Side-chain swaps in a minibinder against a CheW-like protein

A phenylalanine set between two prolines in a loop was the most distinctive residue of the binding site. It belonged to the target, a CheW-like domain-containing protein from Cardiobacterium, which was paired with a minibinder of 70 residues. All structures and binding outcomes described here were predicted by computation, and none came from an assay.

The target sequence, possibly a single domain of the protein, was: MNSENTKTTELTPFAVLCDYIEKAEARKQVVDTYQGIGESYLAFTAGNKYYLLDMKAVQEVSTNIQDITPLPFTPGWLLGLAGIRGEVFSVVDFKRFVDPTLAPQSIKSRSGFIVLHNEGQGYILKVDSIQGLRSCEVSSYQSSRGWLDGQAAMDGLQWLRIDLKSLVTDTSFIQNVQ

The starting binder sequence was: SLLKKEILAKSINKKADEFIKILDPNLAIILKITYENDFKGEGYGKYTVEEIEIFDDQLEDAFKLVKKNQ

This is the structural model for those sequences.
Amino acid sequence: MNSENTKTTELTPFAVLCDYIEKAEARKQVVDTYQGIGESYLAFTAGNKYYLLDMKAVQEVSTNIQDITPLPFTPGWLLGLAGIRGEVFSVVDFKRFVDPTLAPQSIKSRSGFIVLHNEGQGYILKVDSIQGLRSCEVSSYQSSRGWLDGQAAMDGLQWLRIDLKSLVTDTSFIQNVQ
Amino acid sequence: SLLKKEILAKSINKKADEFIKILDPNLAIILKITYENDFKGEGYGKYTVEEIEIFDDQLEDAFKLVKKNQ
């Protein structure tokens, strides 16, 4: 459930995500005890492509991030910095990182924001839509992008797994030589 | 006006170097590469004084945000 942070009886996006993480970890532990079969992922879309991200990397999701501070000297896909509860996050327009020829979202579009940590560093991915939690088996995937390390077939679609550590250390992510 | 650009670019260079030191290492690398392409040496010549001032303001705003949230 995605709601305002002002109500005491409704869960915040952070509380919803924490509940997802706790449930995914408990289910994974039970499965690993008897047999390993599936993993829990946050499913999202960007640029007409379908992605999976390990729930362990996800801190929270949101429909709106206010007051993004632009950075000079950065690629267009790096929207800027956002401060959340005393932490600073880099805000990435994910579809434009993947394909820099794509236009920014229209004013009428609603976007999802996925708040992530990797080794103590904070990132926010702006995506087209957050599709929810998925449990699935992921098989190998060969890609020129080293941060796409797996695939799954679900709902008649191909979903691509992101390895967050590989993404945030990828040459294209940390270098734009164009 | 060329002298003014040079003075502004040197000020930006110093601020950018200090800012890069307090950023996330991966973001710092992104800023460093882009800054070296556009502002180190004579790359700033392709910008107007007005554009360079906008970059300076953006850098100052970002620096304040990072310090506020330390």
């Amino acid at each position: 459930m995605n709601s305002e942070n002002t109500k005491t009886t409704e869960l915040t996006p952070f509380a919803v995500l924490c509940d997802y993480i706790e449930k995914a970890e408990a289910r994974k532990q039970v499965v690993d005890t008897y047999q390993g079969i599936g993993e829990s992922y946050l499913a999202f879309t960007a640029g007409n492509k379908y992605y999976l991200l390990d729930m362990k990397a996800v801190q929270e999701v949101s429909t709106n991030i206010q007051d993004i501070t632009p950075l000079p000297f950065t690629p267009g896909w790096l929207l800027g910095l956002a401060g959340i509860r005393g932490e600073v996050f880099s805000v990435v327009d994910f579809k434009r990182f993947v394909d820099p020829t794509l236009a920014p979202q229209s004013i009428k579009s609603r976007s999802g924001f996925i708040v992530l940590h990797n080794e103590g560093q904070g990132y926010i991915l702006k995506v087209d839509s957050i599709q929810g939690l998925r449990s699935c088996e992921v098989s190998s995937y060969q890609s020129s992008r080293g941060w796409l390390d797996g695939q799954a077939a679900m709902d008649g679609l191909q979903w691509l797994r992101i390895d967050l550590k590989s993404l945030v250390t990828d040459t294209s992510f940390i270098q734009n030589v164009q | 006006s060329l002298l003014k650009k040079e003075i502004l670019a040197k000020s930006i260079n110093k601020k950018a170097d200090e800012f890069i030191k307090i950023l996330d290492p991966n973001l710092a690398i992104i800023l460093k590469i882009t800054y070296e392409n556009d502002f180190k040496g004579e790359g700033y010549g392709k910008y107007t004084v007005e554009e360079i001032e906008i970059f300076d303001d953006q850098l100052e705003d970002a620096f304040k945000l990072v310090k506020k949230n330390q």

In the starting model, that phenylalanine, F73, lay among binder residues I12, L31, T34, Y35, F39 and F55. The binder's second helix also reached target residues F173, I174 and Q175, while its fourth helix ran past target P72 toward L81 and V88. A script chose the swaps, and each variant was made from and compared with the best design so far, called the parent sequence.

The first variant combined N26->T and I29->V in the binder's second helix, and it ranked worse. In the parent, N26 had formed hydrogen bonds with target Y123 and the backbone of V168, and I29 had rested against target I174. The variant could not be placed on the target with confidence, so its contacts were unknown. Both new side chains were shorter and may have fallen short of these partners, although the effects of the two swaps could not be separated.

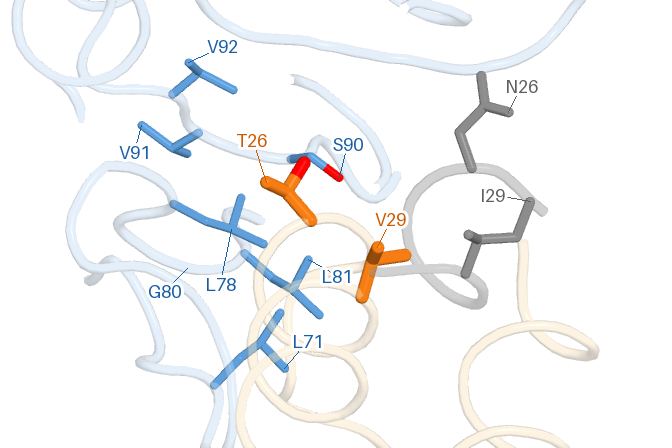
Swaps N26->T and I29->V are laid onto the parent's pose, with old side chains in gray, new ones in orange and target residues, including L71, L78, L81 and S90, in blue. In every panel, a dashed line is a polar contact in that particular model; the text counts only contacts that most of the models share.

Pairing I12->M with I30->V also gave weaker predicted binding. I12, in the first helix, had touched target F73, while I30, in the second, had sat against target P75, F173 and I174. No reliable arrangement of the complex emerged. Valine may have underfilled the hydrophobic patch, or the flexible methionine may have supported F73 less well. The starting design remained the parent sequence.

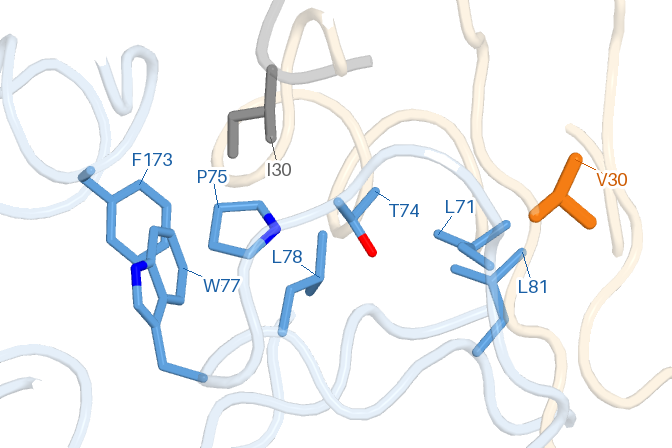
The I30->V swap is superimposed on the parent's pose, with target residues including P75, W77, L78 and F173.

With F55->I, in the fourth helix, the modelled interface improved. Isoleucine lay against target P72 and F73, just as phenylalanine had, and elsewhere binder I33 gained a contact with target V177. Since the partners at position 55 were unchanged, the contacts there did not explain the gain, though a smaller, branched side chain may have let the target loop settle more comfortably. The swap was carried forward.

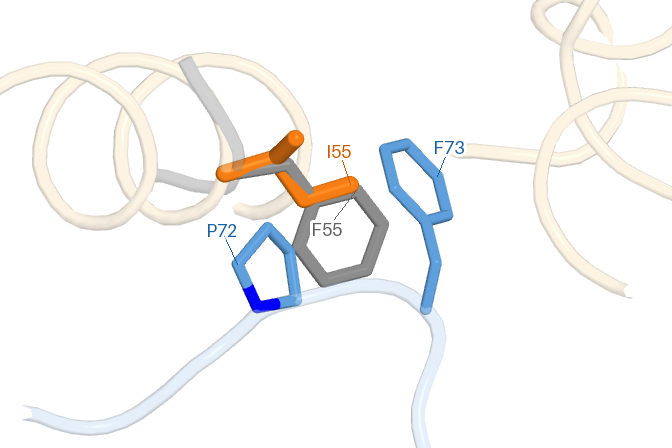
The F55->I swap is shown beside target P72 and F73.

The swap D24->E, in the loop leading into the second helix, was inferior by the score. In the new parent, D24 both touched target Q121 and formed a hydrogen bond with it. Glutamate stayed in contact but lost the bond, and binder L31 also parted from target F73. As the charge was the same, the likely cause was the extra methylene group, which would have moved the carboxylate out of position. Aspartate was retained.

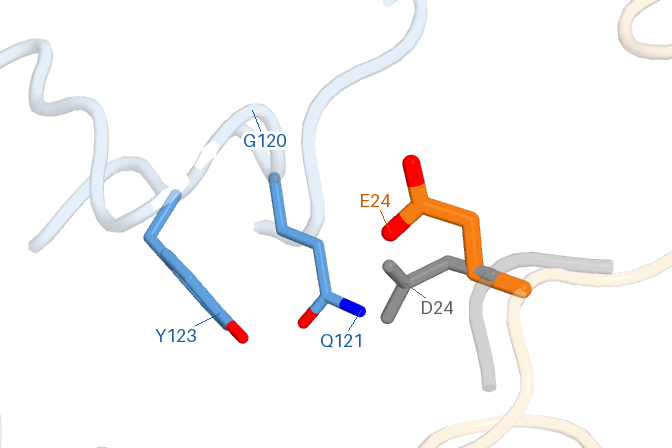
The D24->E swap appears with target G120, Q121 and Y123.

The variant carrying I30->E ranked far worse. Isoleucine had occupied the nonpolar surface formed by target P75, F173 and I174, and with glutamate the prediction gave no trustworthy binding mode. Burying a carboxylate strips away its water, and these target side chains offered no charge or hydrogen bond in return, which probably accounted for the size of the loss.

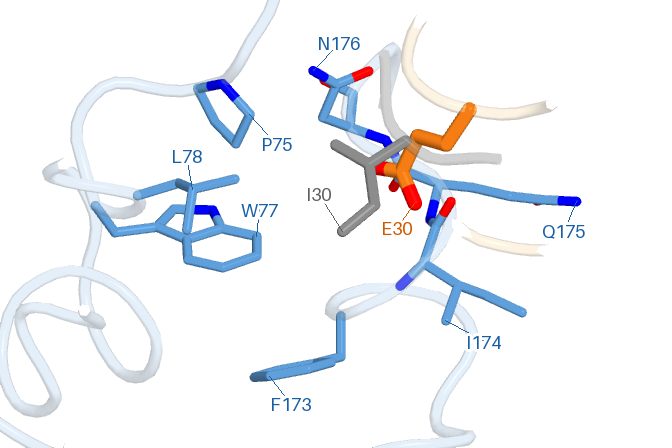
The I30->E swap is overlaid on the parent's pose, with target P75, F173 and I174 among the residues drawn.

L27->H, also in the second helix, was predicted to be severely damaging. The leucine had nestled against target L71 and L78, an entirely aliphatic contact. The variant's position on the target was uncertain, but a flat, polar imidazole ring was plausibly a poor match for those leucines in both shape and chemistry.

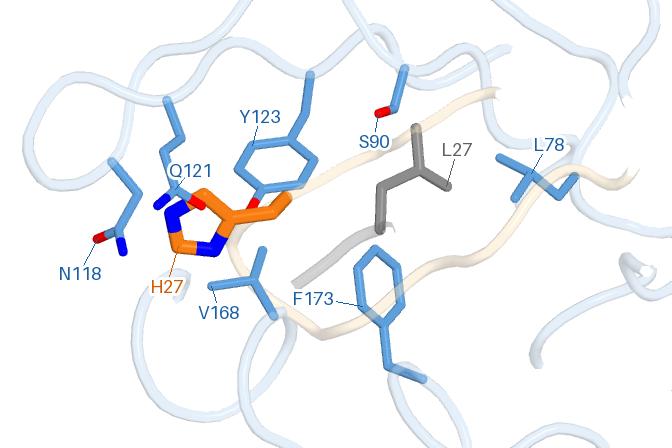
The L27->H swap is placed on the parent's pose, with target residues including L78, Q121, Y123 and F173.

When I55->L and Q58->I were made together in the fourth helix, the modelled interface deteriorated sharply. I55 had met target P72 and F73, and Q58 had lain along target P70 and P72, so both swaps fell on the same proline-rich loop. No dependable model showed what replaced these contacts. Leucine moved the branch point at one position and isoleucine removed a polar amide at the other, and either could have disturbed the fit.

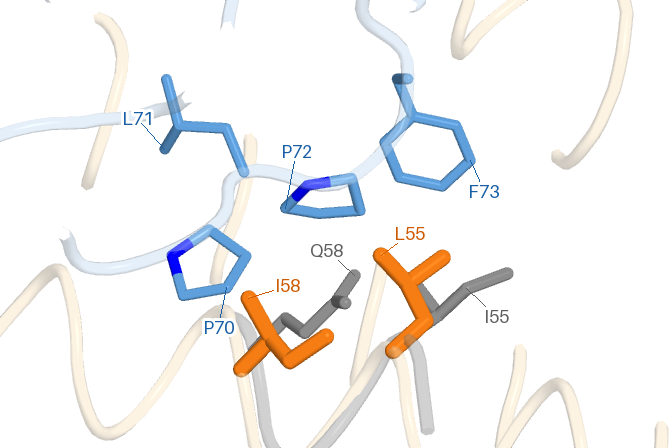
Swaps Q58->I and I55->L are laid onto the parent's pose beside target P70, L71, P72 and F73.

The single swap Q58->V likewise made predicted binding much weaker. Glutamine had reached target P70 and P72, whereas the valine variant had no well-defined placement. Valine is shorter, cannot form side-chain hydrogen bonds and, like isoleucine, branches at the beta carbon, close to the helix backbone. Both variants at this position were consistent with a need for a long, flexible side chain, even against nonpolar prolines.

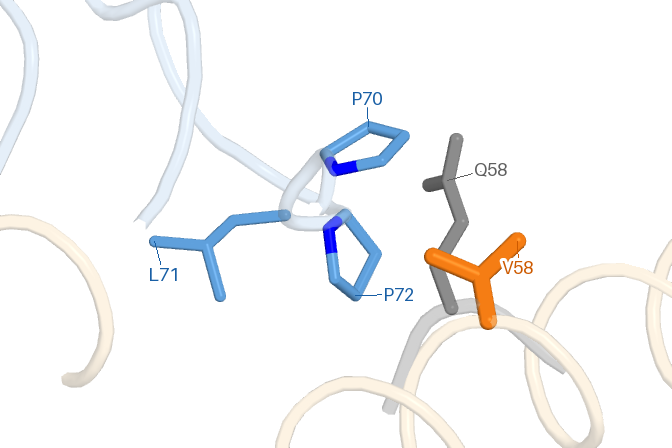
The Q58->V swap is shown with target P70, L71 and P72.

Further along the fourth helix, L65->E was far inferior by the score. L65 had made a leucine-to-leucine contact with target L81, and the charged variant could not be positioned reliably. As at position 30, the probable explanation was the loss of hydrophobic packing together with the cost of bringing an acid against a nonpolar surface.

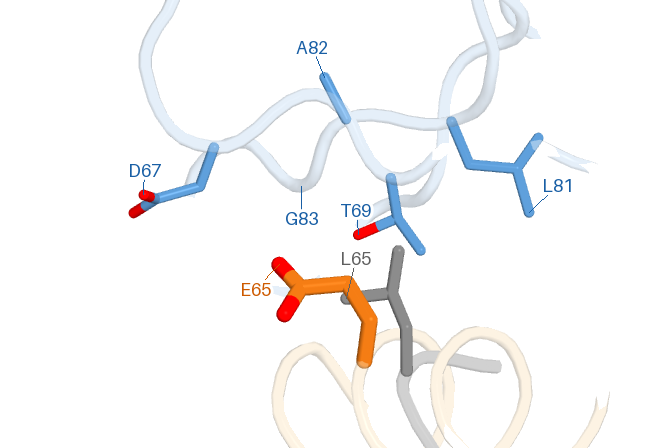
The L65->E swap appears with target D67, T69, L81, A82 and G83.

A variant with both I30->W and Y35->M ranked much worse than the parent sequence. I30 had fitted against target P75, F173 and I174, and Y35 had flanked target F73. The new complex was too uncertain to interpret. Tryptophan may have been too bulky for the first site, and methionine removed an aromatic ring from the second, but neither swap could be blamed alone.

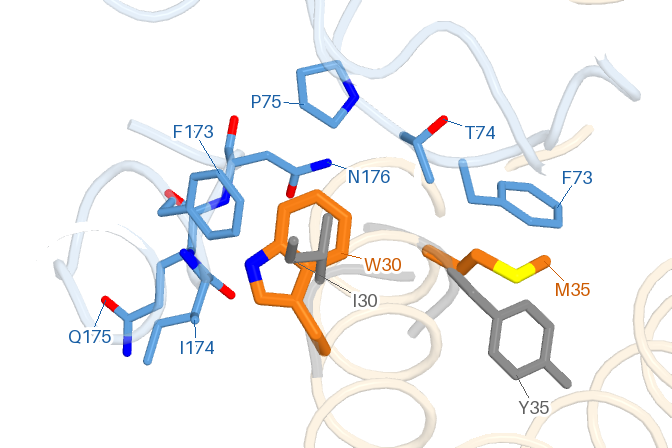
Swaps I30->W and Y35->M are superimposed on the parent's pose, with target residues including F73, P75, F173 and I174.

The swap F39->I, in the second helix, was predicted to be highly damaging. F39 had leaned on target F73, and no convincing placement was found once it was replaced. Isoleucine presumably lacked the reach or the flat face needed to meet that ring. The same exchange had helped at position 55, so phenylalanines bordering the same target residue could have quite different requirements.

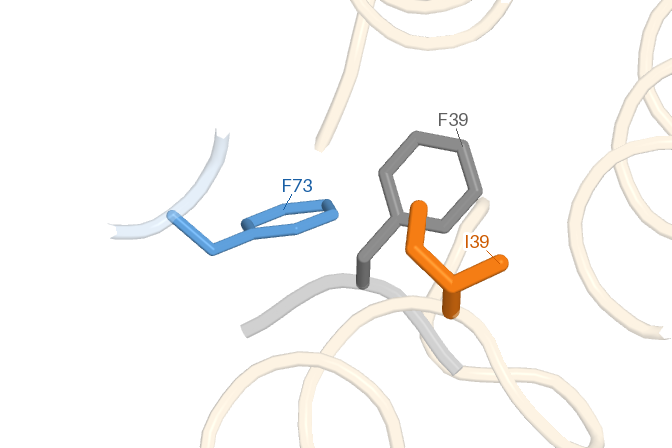
The F39->I swap is shown next to target F73.

With L27->Y, predicted binding was far weaker. Leucine's contacts in the parent were with target L71 and L78, and those of tyrosine could not be established. Taken with the histidine variant, the result suggested that position 27 was poorly suited to rigid rings bearing polar groups. The parent sequence still differed from the start only by F55->I.

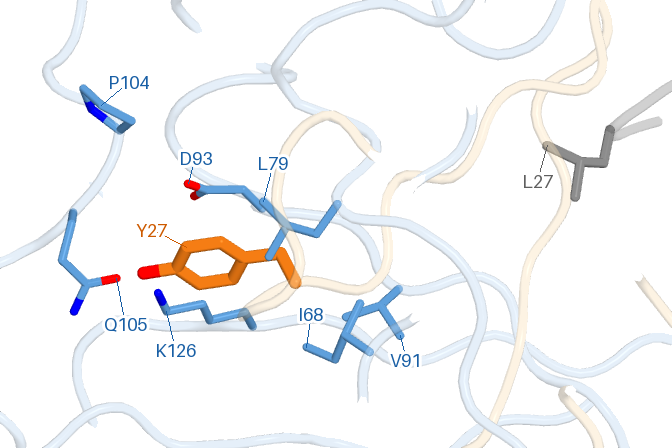
The L27->Y swap is overlaid on the parent's pose, with target residues including I68, L79, V91 and D93.

The next variant combined D24->P with L31->F, and the modelled interface improved greatly. Where L31 had touched only target F73, the phenylalanine extended across L71, P72 and F73. Proline gave up the hydrogen bond to target Q121 but stayed against it, and nearby binder N26 gained both a backbone hydrogen bond and a packing contact with Q121. Binder L27 lost its contact with target L78, as did I33 with target V177. The larger ring probably covered the target loop more fully, and proline may have stiffened the entry to the second helix, but no variant isolated either effect. Both swaps entered the parent sequence.

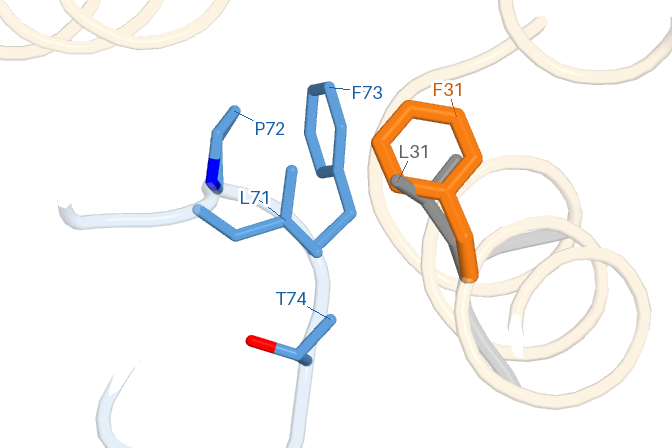
The L31->F swap is shown with target L71, P72, F73 and T74.

T34->N, in the second helix, was predicted to be tolerated, ranking about level with this parent. Asparagine lay against target F73 as threonine had. Exchanging one small polar side chain for another apparently altered little, and the swap was not adopted.

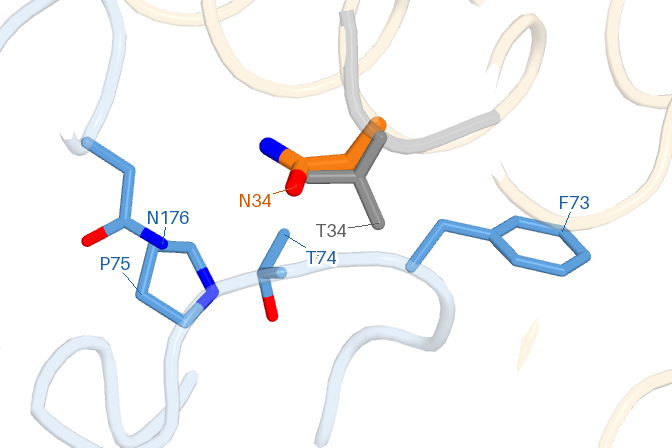
The T34->N swap appears with target F73, T74, P75 and N176.

At the same position, T34->G was superior by the score. Threonine had pressed against target F73, whereas glycine only grazed it, so the contacts alone did not account for the gain. Glycine also tends to destabilize a helix. One possibility, consistent with the neutral asparagine result, was that removing the side chain left more room for the target loop to sit among the neighboring aromatic rings. Glycine was carried forward.

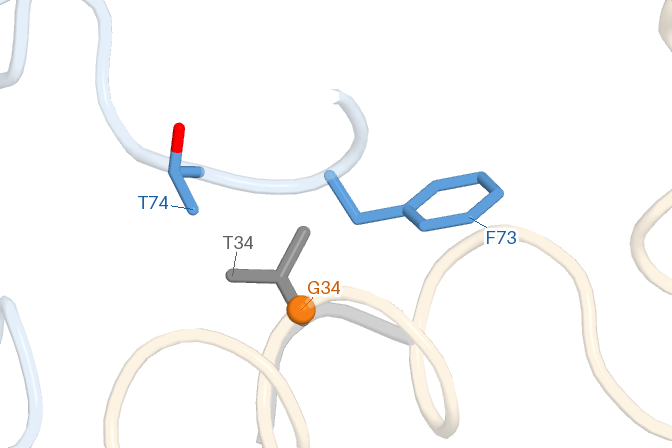
The T34->G swap is shown beside target F73 and T74.

The swap N69->Y, near the binder's C terminus, left predicted binding essentially unchanged. Asparagine had formed hydrogen bonds to the backbone of target G86 and E87 and had contacted those residues and V88. Tyrosine lost the bonds and lay over target G83, G86 and V88, while binder L27 lost a contact it had by then made with target L81. Packing by the ring may have roughly offset these losses. The parent sequence kept N69.

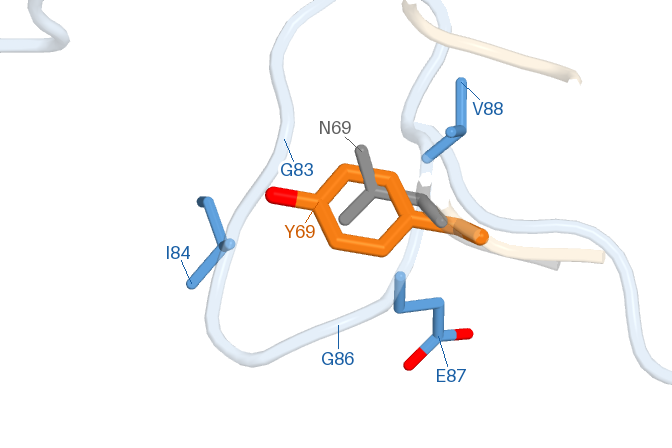
The N69->Y swap appears with target G83, I84, G86, E87 and V88.

The best design overall carried D24->P, L31->F, T34->G and F55->I. It ranked far better than the start, and its interface was predicted with confidence.

Its sequence was: SLLKKEILAKSINKKADEFIKILPPNLAIIFKIGYENDFKGEGYGKYTVEEIEIIDDQLEDAFKLVKKNQ

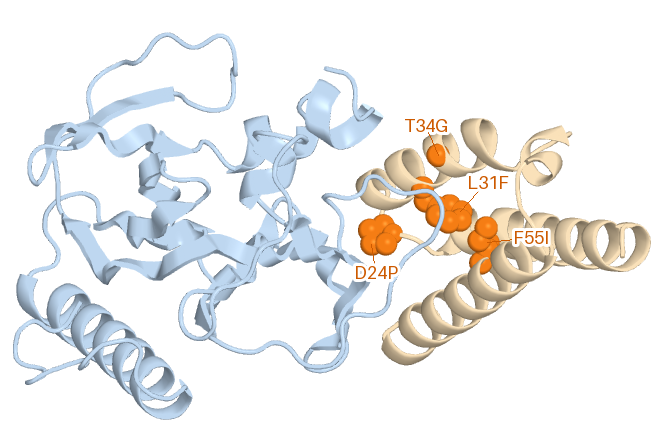
The whole final complex is shown with the target in pale blue, the binder in pale orange and the side chains that differ from the start as orange spheres.

Taken together, the predictions favored a binder that enclosed target L71, P72 and F73 in closely fitted, largely hydrophobic side chains. This meant aromatic rings at binder positions 31, 35 and 39, isoleucine at 55, glutamine at 58 and no side chain at 34, with I12, F19 and L59 completing the surface. The evidence was direct for positions 34, 39, 55 and 58, whereas 12, 31 and 35 were changed only in pairs, and 19 and 59 were never varied. Beside this loop, the models preferred aliphatic residues, with binder L27 and L65 against target L81 and binder I30 against target F173 and I174.

At the polar margins, the favored design set P24 and N26 against target Q121, with N26 also hydrogen bonded to target Y123 and the backbone of V168, while position 69 accepted either asparagine or tyrosine. The predictions argued against glutamate at binder positions 24, 30 and 65, polar rings at 27, beta-branched residues at 58 and loss of the aromatic ring at 39.